Biochemist: The site on this bacterial PIN domain-containing protein mixes greasy helical side chains with arginines and carboxylates. How does a nanobody cover the hydrocarbon while accommodating the charges?

The target: MIAVDTNIIVRLLTNDDVSQARRAAEIIRNNEVFVTKTVLLETEWVLRYAYRIDRNTLADSVKRFLSLSNVHAEDPGSVTKAISWHESGLDFADALHLASANRAEKFVTFDRDMVKKSKEITDRYIPEVVEA

The starting nanobody: QVQLQESGGGLVQAGGSLRLSCAASGTINSLPTMGWYRQAPGKEREFVAAISGLGATDYADSVKGRFTISRDNAKNTVYLQMNSLKPEDTAVYYCAVAHFARTGPEDVDYWGQGTQVTVSS

Predicted starting complex, target first:
């Protein structure tokens, strides 16, 4: 089992550099691949801000990548929830933080939009998101 | 499900031109790579050209300088402008969609039905 850096995933998904993208595809095809939550977070950020990929395209592409049988996410339960909540309108970073905070009773934030959007989530294991 | 519809094939004399189109419908976003493969009778399906959702292009050596791939993301449509056509370009041309960068036809997620291109000498 290997772990991959953000740039490997970015090349695989964007195919923006033909030779590096081909090499990334070979690496992913020929290995059992572990992906940390920090790499997933960075990948989303890079694709959104550096590549200007819209949120629905991002969510779909990340979901398809994590659906590969040889790709294994860190904390897969939380990652799966985070993707679902992101598809429902939460920012991906917020969704992943909230899903990973499953031992907490409350999640405290200054982000009023996050507070509002979290109330639309029907998962009963979500911490209560409260304004600071 | 994604459906791919090719058009623009036909019969053309050597040195001529054709423009192939492939429209994708169904649940497809703007990021996947779209492209063209071709298959001549008795031969394996071979790569022709691809364009990523961000506009990066790749061409088989046999078509470089003669073929140009382009893409309209708003229409989910890929185009192949084929100039200076040769009899050896005669094949069924298949539209292809791949969600990830891949190395061969086994990595294509969706195929079109194919359109015949025939180049007479």
């Amino acid at each position: 089992m290997i772990a991959v850096d953000t740039n490997i995933i970015v090349r695989l998904l964007t195919n923006d550099d033909v030779s590096q993208a081909r090499r990334a595809a070979e690496i992913i095809r020929n290995n059992e691949v572990f992906v940390t939550k920090t790499v997933l977070l960075e990948t989303e950020w890079v694709l959104r801000y550096a590549y200007r990929i819209d949120r629905n395209t991002l969510a779909d592409s990340v979901k398809r990548f994590l659906s590969l049988s040889n790709v294994h996410a860190e904390d897969p339960g939380s990652v799966t929830k985070a993707i679902s909540w992101h598809e429902s309108g939460l920012d991906f970073a917020d969704a992943l933080h909230l899903a990973s905070a499953n031992r907490a009773e409350k999640f405290v934030t200054f982000d009023r939009d996050m507070v509002k959007k979290s109330k639309e989530i029907t998962d009963r294991y979500i911490p209560e998101v409260v304004e600071a | 499900q994604v459906q791919l519809q090719e058009s623009g094939g036909g019969l053309v004399q050597a040195g001529g031109s054709l423009r192939l189109s492939c429209a994708a419908s169904g649940t497809i976003n703007s990021l996947p790579t779209m492209g063209w493969y071709r298959q001549a009778p008795g031969k394996e399906r071979e790569f022709v050209a691809a364009i990523s959702g961000l506009g990066a292009t790749d061409y088989a050596d046999s078509v470089k300088g003669r073929f140009t791939i382009s893409r309209d993301n708003a229409k989910n449509t890929v185009y192949l402008q084929m100039n200076s056509l040769k009899p050896e370009d005669t094949a069924v041309y298949y539209c292809a969609v791949a969600h990830f960068a891949r190395t061969g036809p086994e990595d294509v997620d969706y195929w079109g039905q194919g359109t015949q291109v025939t180049v007479s000498s």

Structural biologist: Single and paired swaps let us ask, each variant being compared with the reference, the best design so far. Every structure and binding effect here is computed, not measured. Numbering runs sequentially along each chain, with no antibody scheme.

Biochemist: In the binder's CDR3, Asp107 forms a salt bridge with target Arg29. Is the D107Y variant a stronger binder?

Structural biologist: No, it's predicted to be far weaker, with no reliable placement on the target. Tyrosine removes the negative charge and adds bulk, so Arg29 probably needs a carboxylate here.

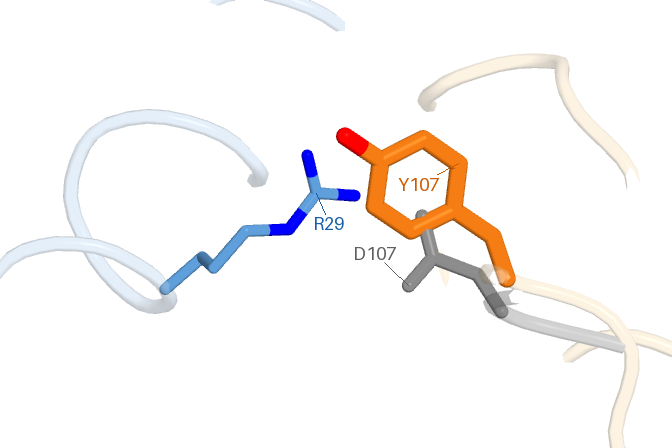
D107Y laid onto the reference pose near target Arg29, with the old side chain gray, the new one orange and target residues blue. Each close-up shows one of several predicted models, with close polar atoms joined by dashes; some don't hold up in repeat predictions, and the text doesn't count them.

Biochemist: Binder Asp58 in CDR2 touches target Val18 and pairs with Arg22, while binder Tyr110 grazes target Arg64. True or false: with D58E/Y110F, the binder no longer binds as well as the reference.

Structural biologist: False; predicted binding is about the same. Glu58 keeps both partners, and Phe110 has no lasting contact. The longer acid and missing hydroxyl seem tolerated, but the reference stays.

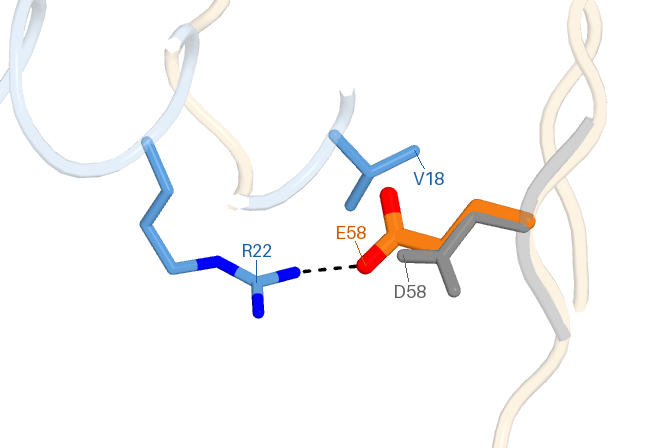
D58E with target Val18 and Arg22.

Biochemist: Binder Ala101 in CDR3 nestles against target Leu12, Asn15 and Ala21, with a backbone-to-backbone hydrogen bond to Leu12. True or false: A101F makes it a weaker binder.

Structural biologist: True, far weaker in the prediction, and its position becomes uncertain. Where the backbones come that close, there is probably room for a methyl but not a phenyl ring.

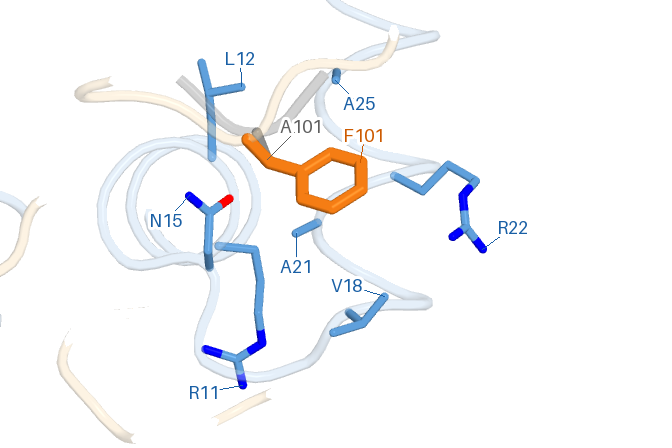
A101F among target residues including Leu12, Asn15 and Ala21.

Biochemist: Binder Leu54 in CDR2 rests on target Thr14 and Tyr51. So if I introduce L54I, does binding go down?

Structural biologist: No, predicted binding goes up, and this becomes the reference. Ile54 keeps Tyr51 and trades Thr14 for Asp16. Branching nearer the backbone may fit this surface better. The gain comes despite binder Asp58 losing its salt bridge to target Arg22.

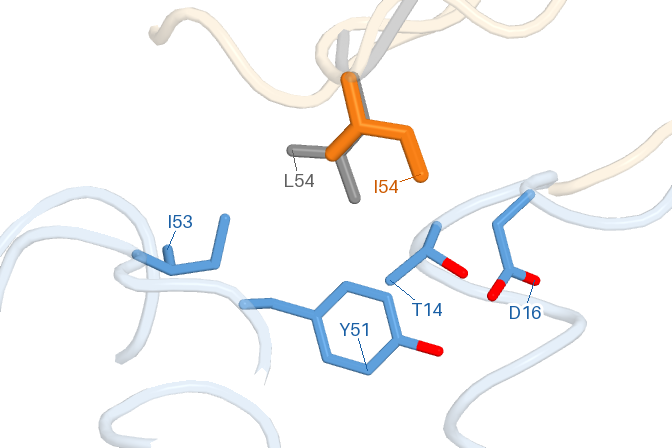
L54I with target Thr14, Asp16, Tyr51 and Ile53.

Biochemist: Binder Phe100 in CDR3 sits among target Leu12, Leu13, Arg64, Phe65 and Leu68. Is the F100L variant predicted to bind more strongly?

Structural biologist: No, it appears to bind more weakly. Leu100 reaches only Leu12 and Leu68, so it probably underfills this largely hydrophobic pocket. The bridge from binder Asp58 to target Arg22 returns without making up the loss.

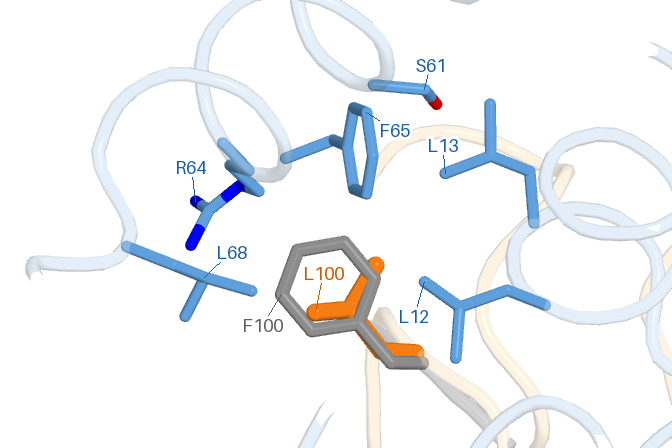
F100L with target Leu12, Leu13, Arg64, Phe65 and Leu68.

Biochemist: Binder Ser30 in CDR1 just brushes target Asp54 and Thr57, and binder Ala56 in CDR2 lies against target Asp16. Is S30R/A56V a stronger binder?

Structural biologist: No, it's expected to be much weaker, with no dependable binding arrangement. Both swaps enlarge small residues near the target, so crowding is plausible, but either could be responsible.

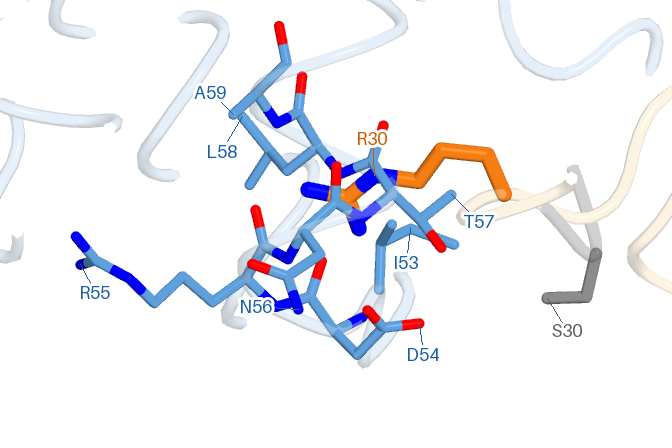
S30R laid onto the reference pose, near target Asp54, Thr57 and their neighbors.

Biochemist: Binder Thr33 in CDR1 hydrogen-bonds to target Asn15, and binder Phe100 occupies its pocket. True or false: with T33S/F100G, the binder falls short of the reference.

Structural biologist: True, predicted binding falls steeply, and the complex is poorly defined. Serine keeps a hydroxyl, whereas glycine empties the pocket and loosens the loop. Given F100L, I suspect the glycine, though this pair can't separate them.

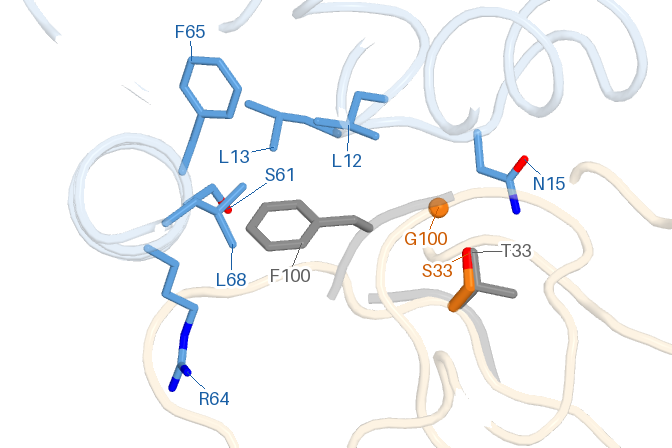
T33S/F100G laid onto the reference pose, with target Asn15, Leu12, Leu13, Phe65 and Leu68.

Biochemist: Back to binder Ala101, with its backbone bond to target Leu12. True or false: A101P weakens binding.

Structural biologist: True, the prediction is far worse and gives no trustworthy pose. Proline has no amide hydrogen to donate and constrains the backbone, which could disrupt that bond. With A101F, this suggests a tight spot suited to a small residue with an ordinary backbone.

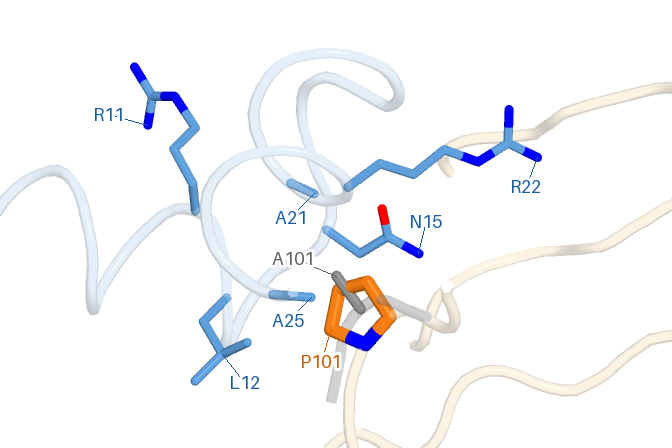
A101P among target residues including Leu12, Asn15 and Ala21.

Biochemist: Binder Ser52 in CDR2 touches target Asn15, and binder Arg102 in CDR3 skims target Asn15, Arg22 and Ala25. If I introduce S52R/R102H, does binding go down?

Structural biologist: Yes, it's predicted to drop sharply, leaving the binder's placement unclear. Arginine may not fit where serine meets Asn15, but Arg102 could also matter, perhaps for loop shape.

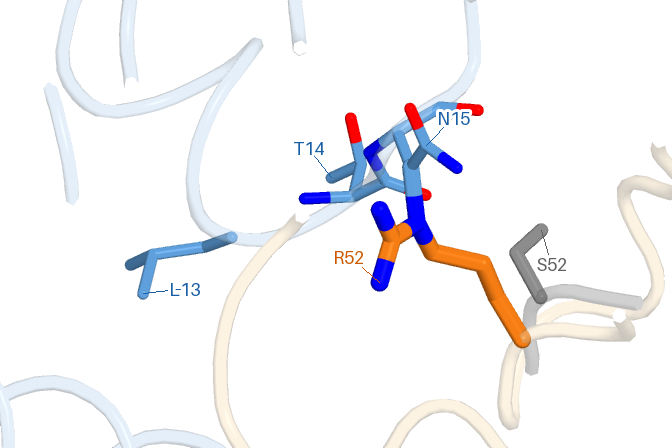
S52R with target Leu13, Thr14 and Asn15.

Biochemist: Binder Leu31 in CDR1 contacts target Leu13, Thr14 and Thr57. Is L31I predicted to bind more strongly?

Structural biologist: No, it appears weaker. Ile31 keeps both threonines but exchanges Leu13 for Ile53, and binder Asp58 regains target Arg22. Those contacts don't clearly explain the drop; leucine's shape may simply fit better here.

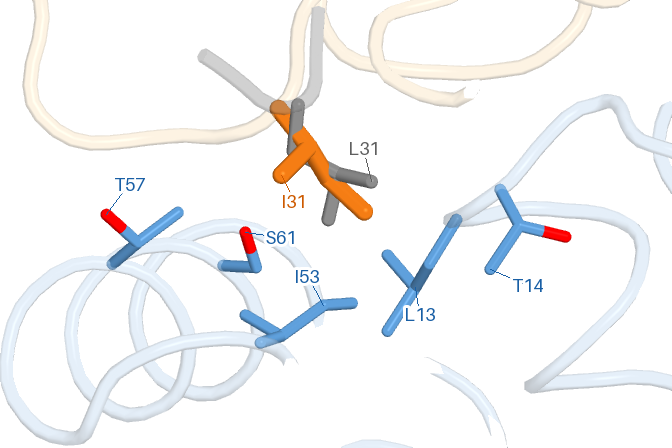
L31I with target Leu13, Thr14, Ile53 and Thr57.

Biochemist: Binder His99 in CDR3 lies against target Arg64 and hydrogen-bonds to it. Is the H99E variant a stronger binder?

Structural biologist: No, it's computed to be far weaker, with no convincing docked position. An acid beside arginine sounds attractive, but the flat ring may supply packing that a flexible carboxylate can't replace.

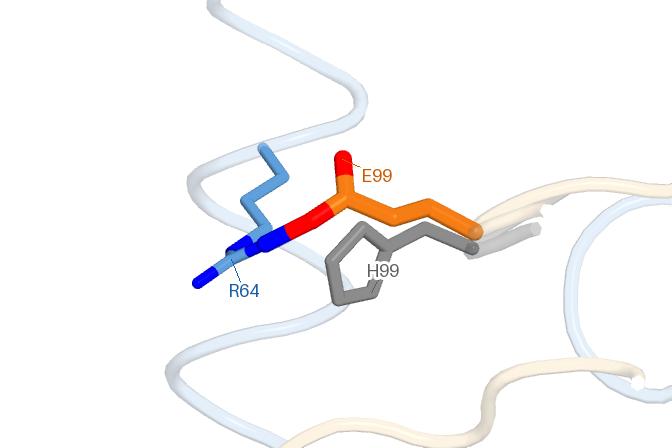
H99E with target Arg64.

Biochemist: Take binder His99 again, on target Arg64, along with binder Thr103, which touches target Ala25 and Glu26 in the reference. True or false: H99Y/T103V binds less well.

Structural biologist: False; it's predicted to bind better and becomes the reference. Tyr99 lies against Arg64 without the hydrogen bond, while Val103 keeps Ala25 and Glu26 and also reaches Arg29. A broader ring may suit the arginine, and a methyl replacing a hydroxyl may suit that helix face. Neither swap can take the credit alone.

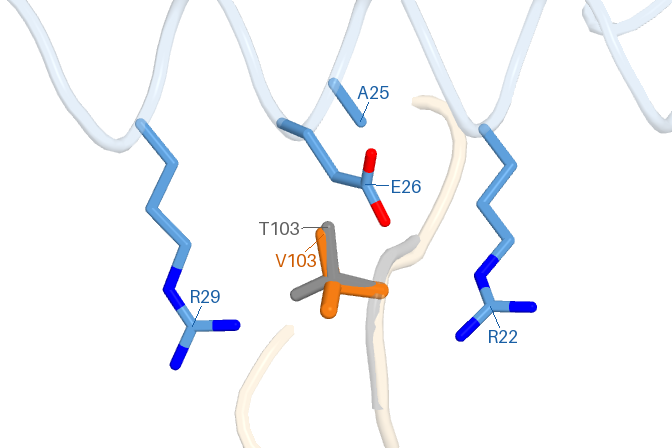
T103V with target Arg22, Ala25, Glu26 and Arg29.

Biochemist: Binder Asn29 in CDR1 touches target Thr57 and hydrogen-bonds to Asp60. True or false: N29S makes it a weaker binder.

Structural biologist: False; predicted binding barely shifts, and the reference keeps asparagine. Ser29 retains Thr57 but loses the bond to Asp60, which probably adds little, as is common when water competes for polar groups.

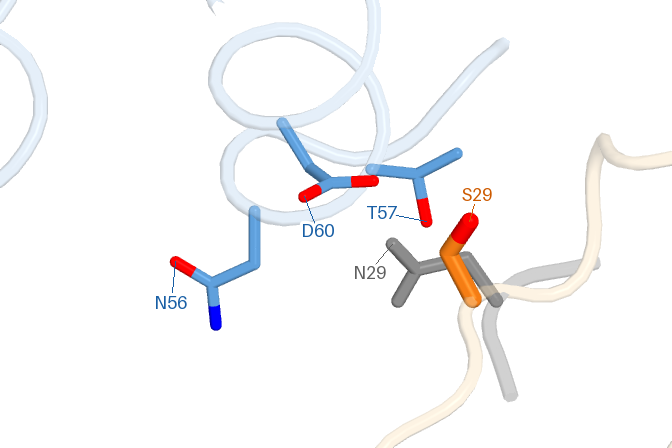
N29S with target Asn56, Thr57 and Asp60.

Biochemist: Binder Tyr99 now rests on target Arg64. If I introduce Y99N, does binding go down?

Structural biologist: Yes, it falls a long way in the prediction, and no clear pose emerges. Asparagine can hydrogen-bond, as glutamate can, yet both fare badly. The ring shared by histidine and tyrosine looks like the important feature.

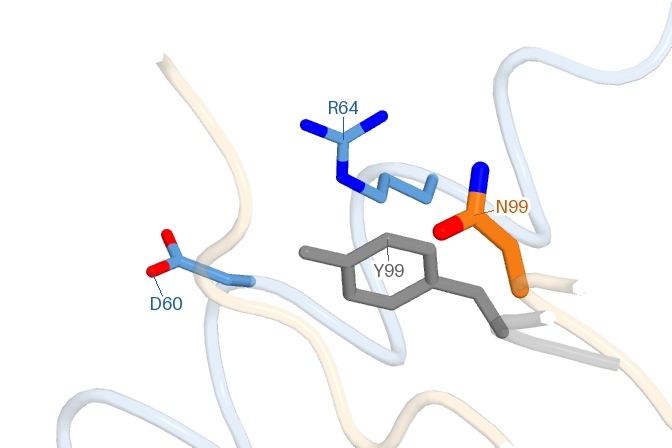
Y99N with target Asp60 and Arg64.

Biochemist: Binder Pro32 in CDR1 makes no consistent contact with the target. Is P32A predicted to bind more strongly?

Structural biologist: Yes, it appears stronger and becomes the reference. Ala32 has no steady contact either, but its neighbors change. Binder Asn29 gains a hydrogen bond to target Ser61, binder Ser30 gains one to target Thr57, and binder Leu31 trades target Leu13 for Ile53. Removing proline's constraint probably lets the loop settle more favorably.

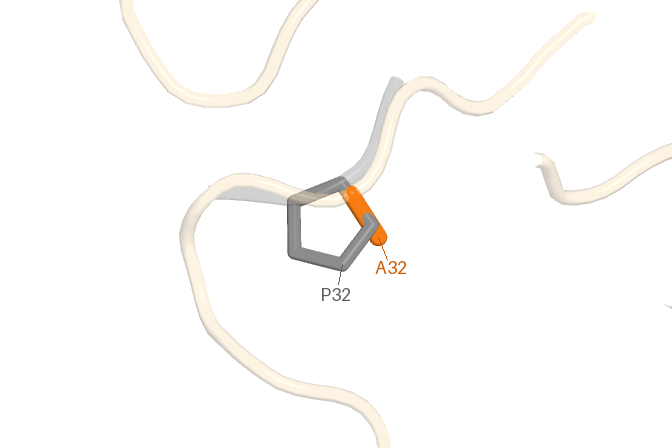
P32A, with no target residue close enough to be drawn.

Biochemist: Binder Val103 touches target Ala25 and Glu26, and binder Asp107 pairs with target Arg29. Is V103E/D107E a stronger binder?

Structural biologist: No, it's predicted to be weaker. Both new glutamates form salt bridges with Arg29, but binder Glu106 loses its bridge and packing there, and position 103 leaves Ala25 and Glu26. The acids may be competing for the same arginine, though the swaps' separate effects are unknown.

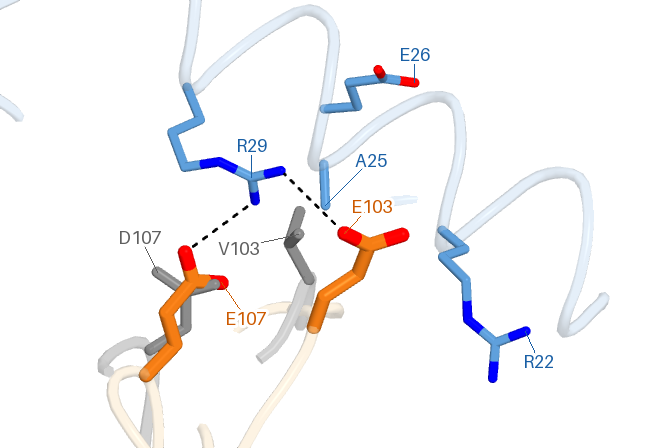
V103E/D107E with target Arg22, Ala25, Glu26 and Arg29.

Biochemist: Binder Ile54 touches target Asp16 and Tyr51, and binder Val103 sits on target Ala25 and Glu26. True or false: I54F/V103T binds less well than the reference.

Structural biologist: True, predicted binding is weaker. Phe54 keeps Tyr51 and exchanges Asp16 for Thr14 and Ile53, while Thr103 touches what valine did. Binder Ser30 loses its hydrogen bond to target Thr57. The bigger ring may nudge CDR1, or the hydroxyl at 103 may be less favorable; either or both could contribute.

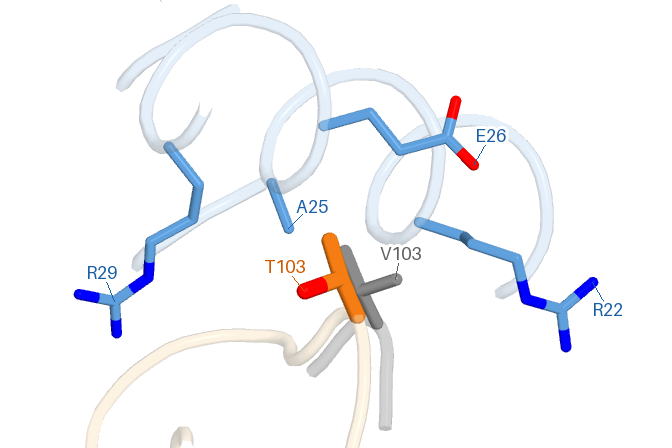
V103T with target Arg22, Ala25, Glu26 and Arg29.

Biochemist: Which design comes out best overall?

Structural biologist: The one carrying P32A/L54I/H99Y/T103V. It's predicted to bind far better than the start, with a confidently modelled interface.

Its sequence: QVQLQESGGGLVQAGGSLRLSCAASGTINSLATMGWYRQAPGKEREFVAAISGIGATDYADSVKGRFTISRDNAKNTVYLQMNSLKPEDTAVYYCAVAYFARVGPEDVDYWGQGTQVTVSS

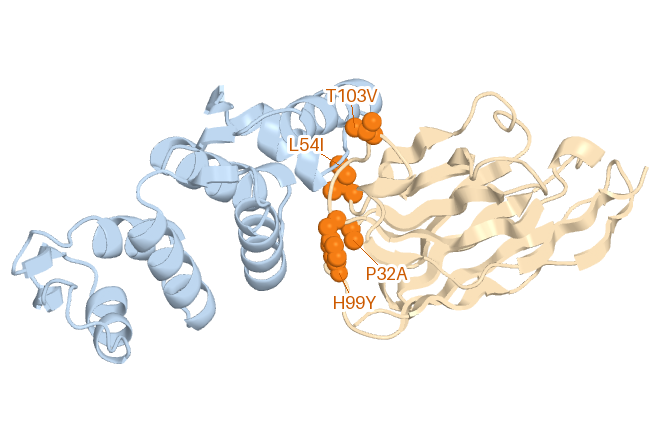
The final complex, target pale blue and binder pale orange, with side chains that differ from the start as orange spheres.

Biochemist: So what does this target want from a binder?

Structural biologist: The predictions favor a closely fitted CDR3. That means a ring at binder position 99 against target Arg64, phenylalanine at 100 in the pocket around target Leu12, Leu13, Phe65 and Leu68, and alanine at 101, whose backbone bonds to target Leu12. Binder Glu106 and Asp107 meet target Arg29, and valine at 103 is favored, at least alongside Tyr99.

In the other loops, they favor leucine at 31, alanine over proline at 32, and isoleucine at 54 against target Tyr51. Binder Thr33 and Ser52 stay beside target Asn15. The bond from binder Asn29 to target Asp60 and the bridge from binder Asp58 to target Arg22 appear dispensable.

They disfavor losing the ring at 99, shrinking 100, putting bulk or proline at 101, and replacing the acid at 107 with tyrosine. On the less certain evidence of paired swaps, they also argue against enlarging binder residues 30, 52, 54 or 56, and against crowding more acids around target Arg29.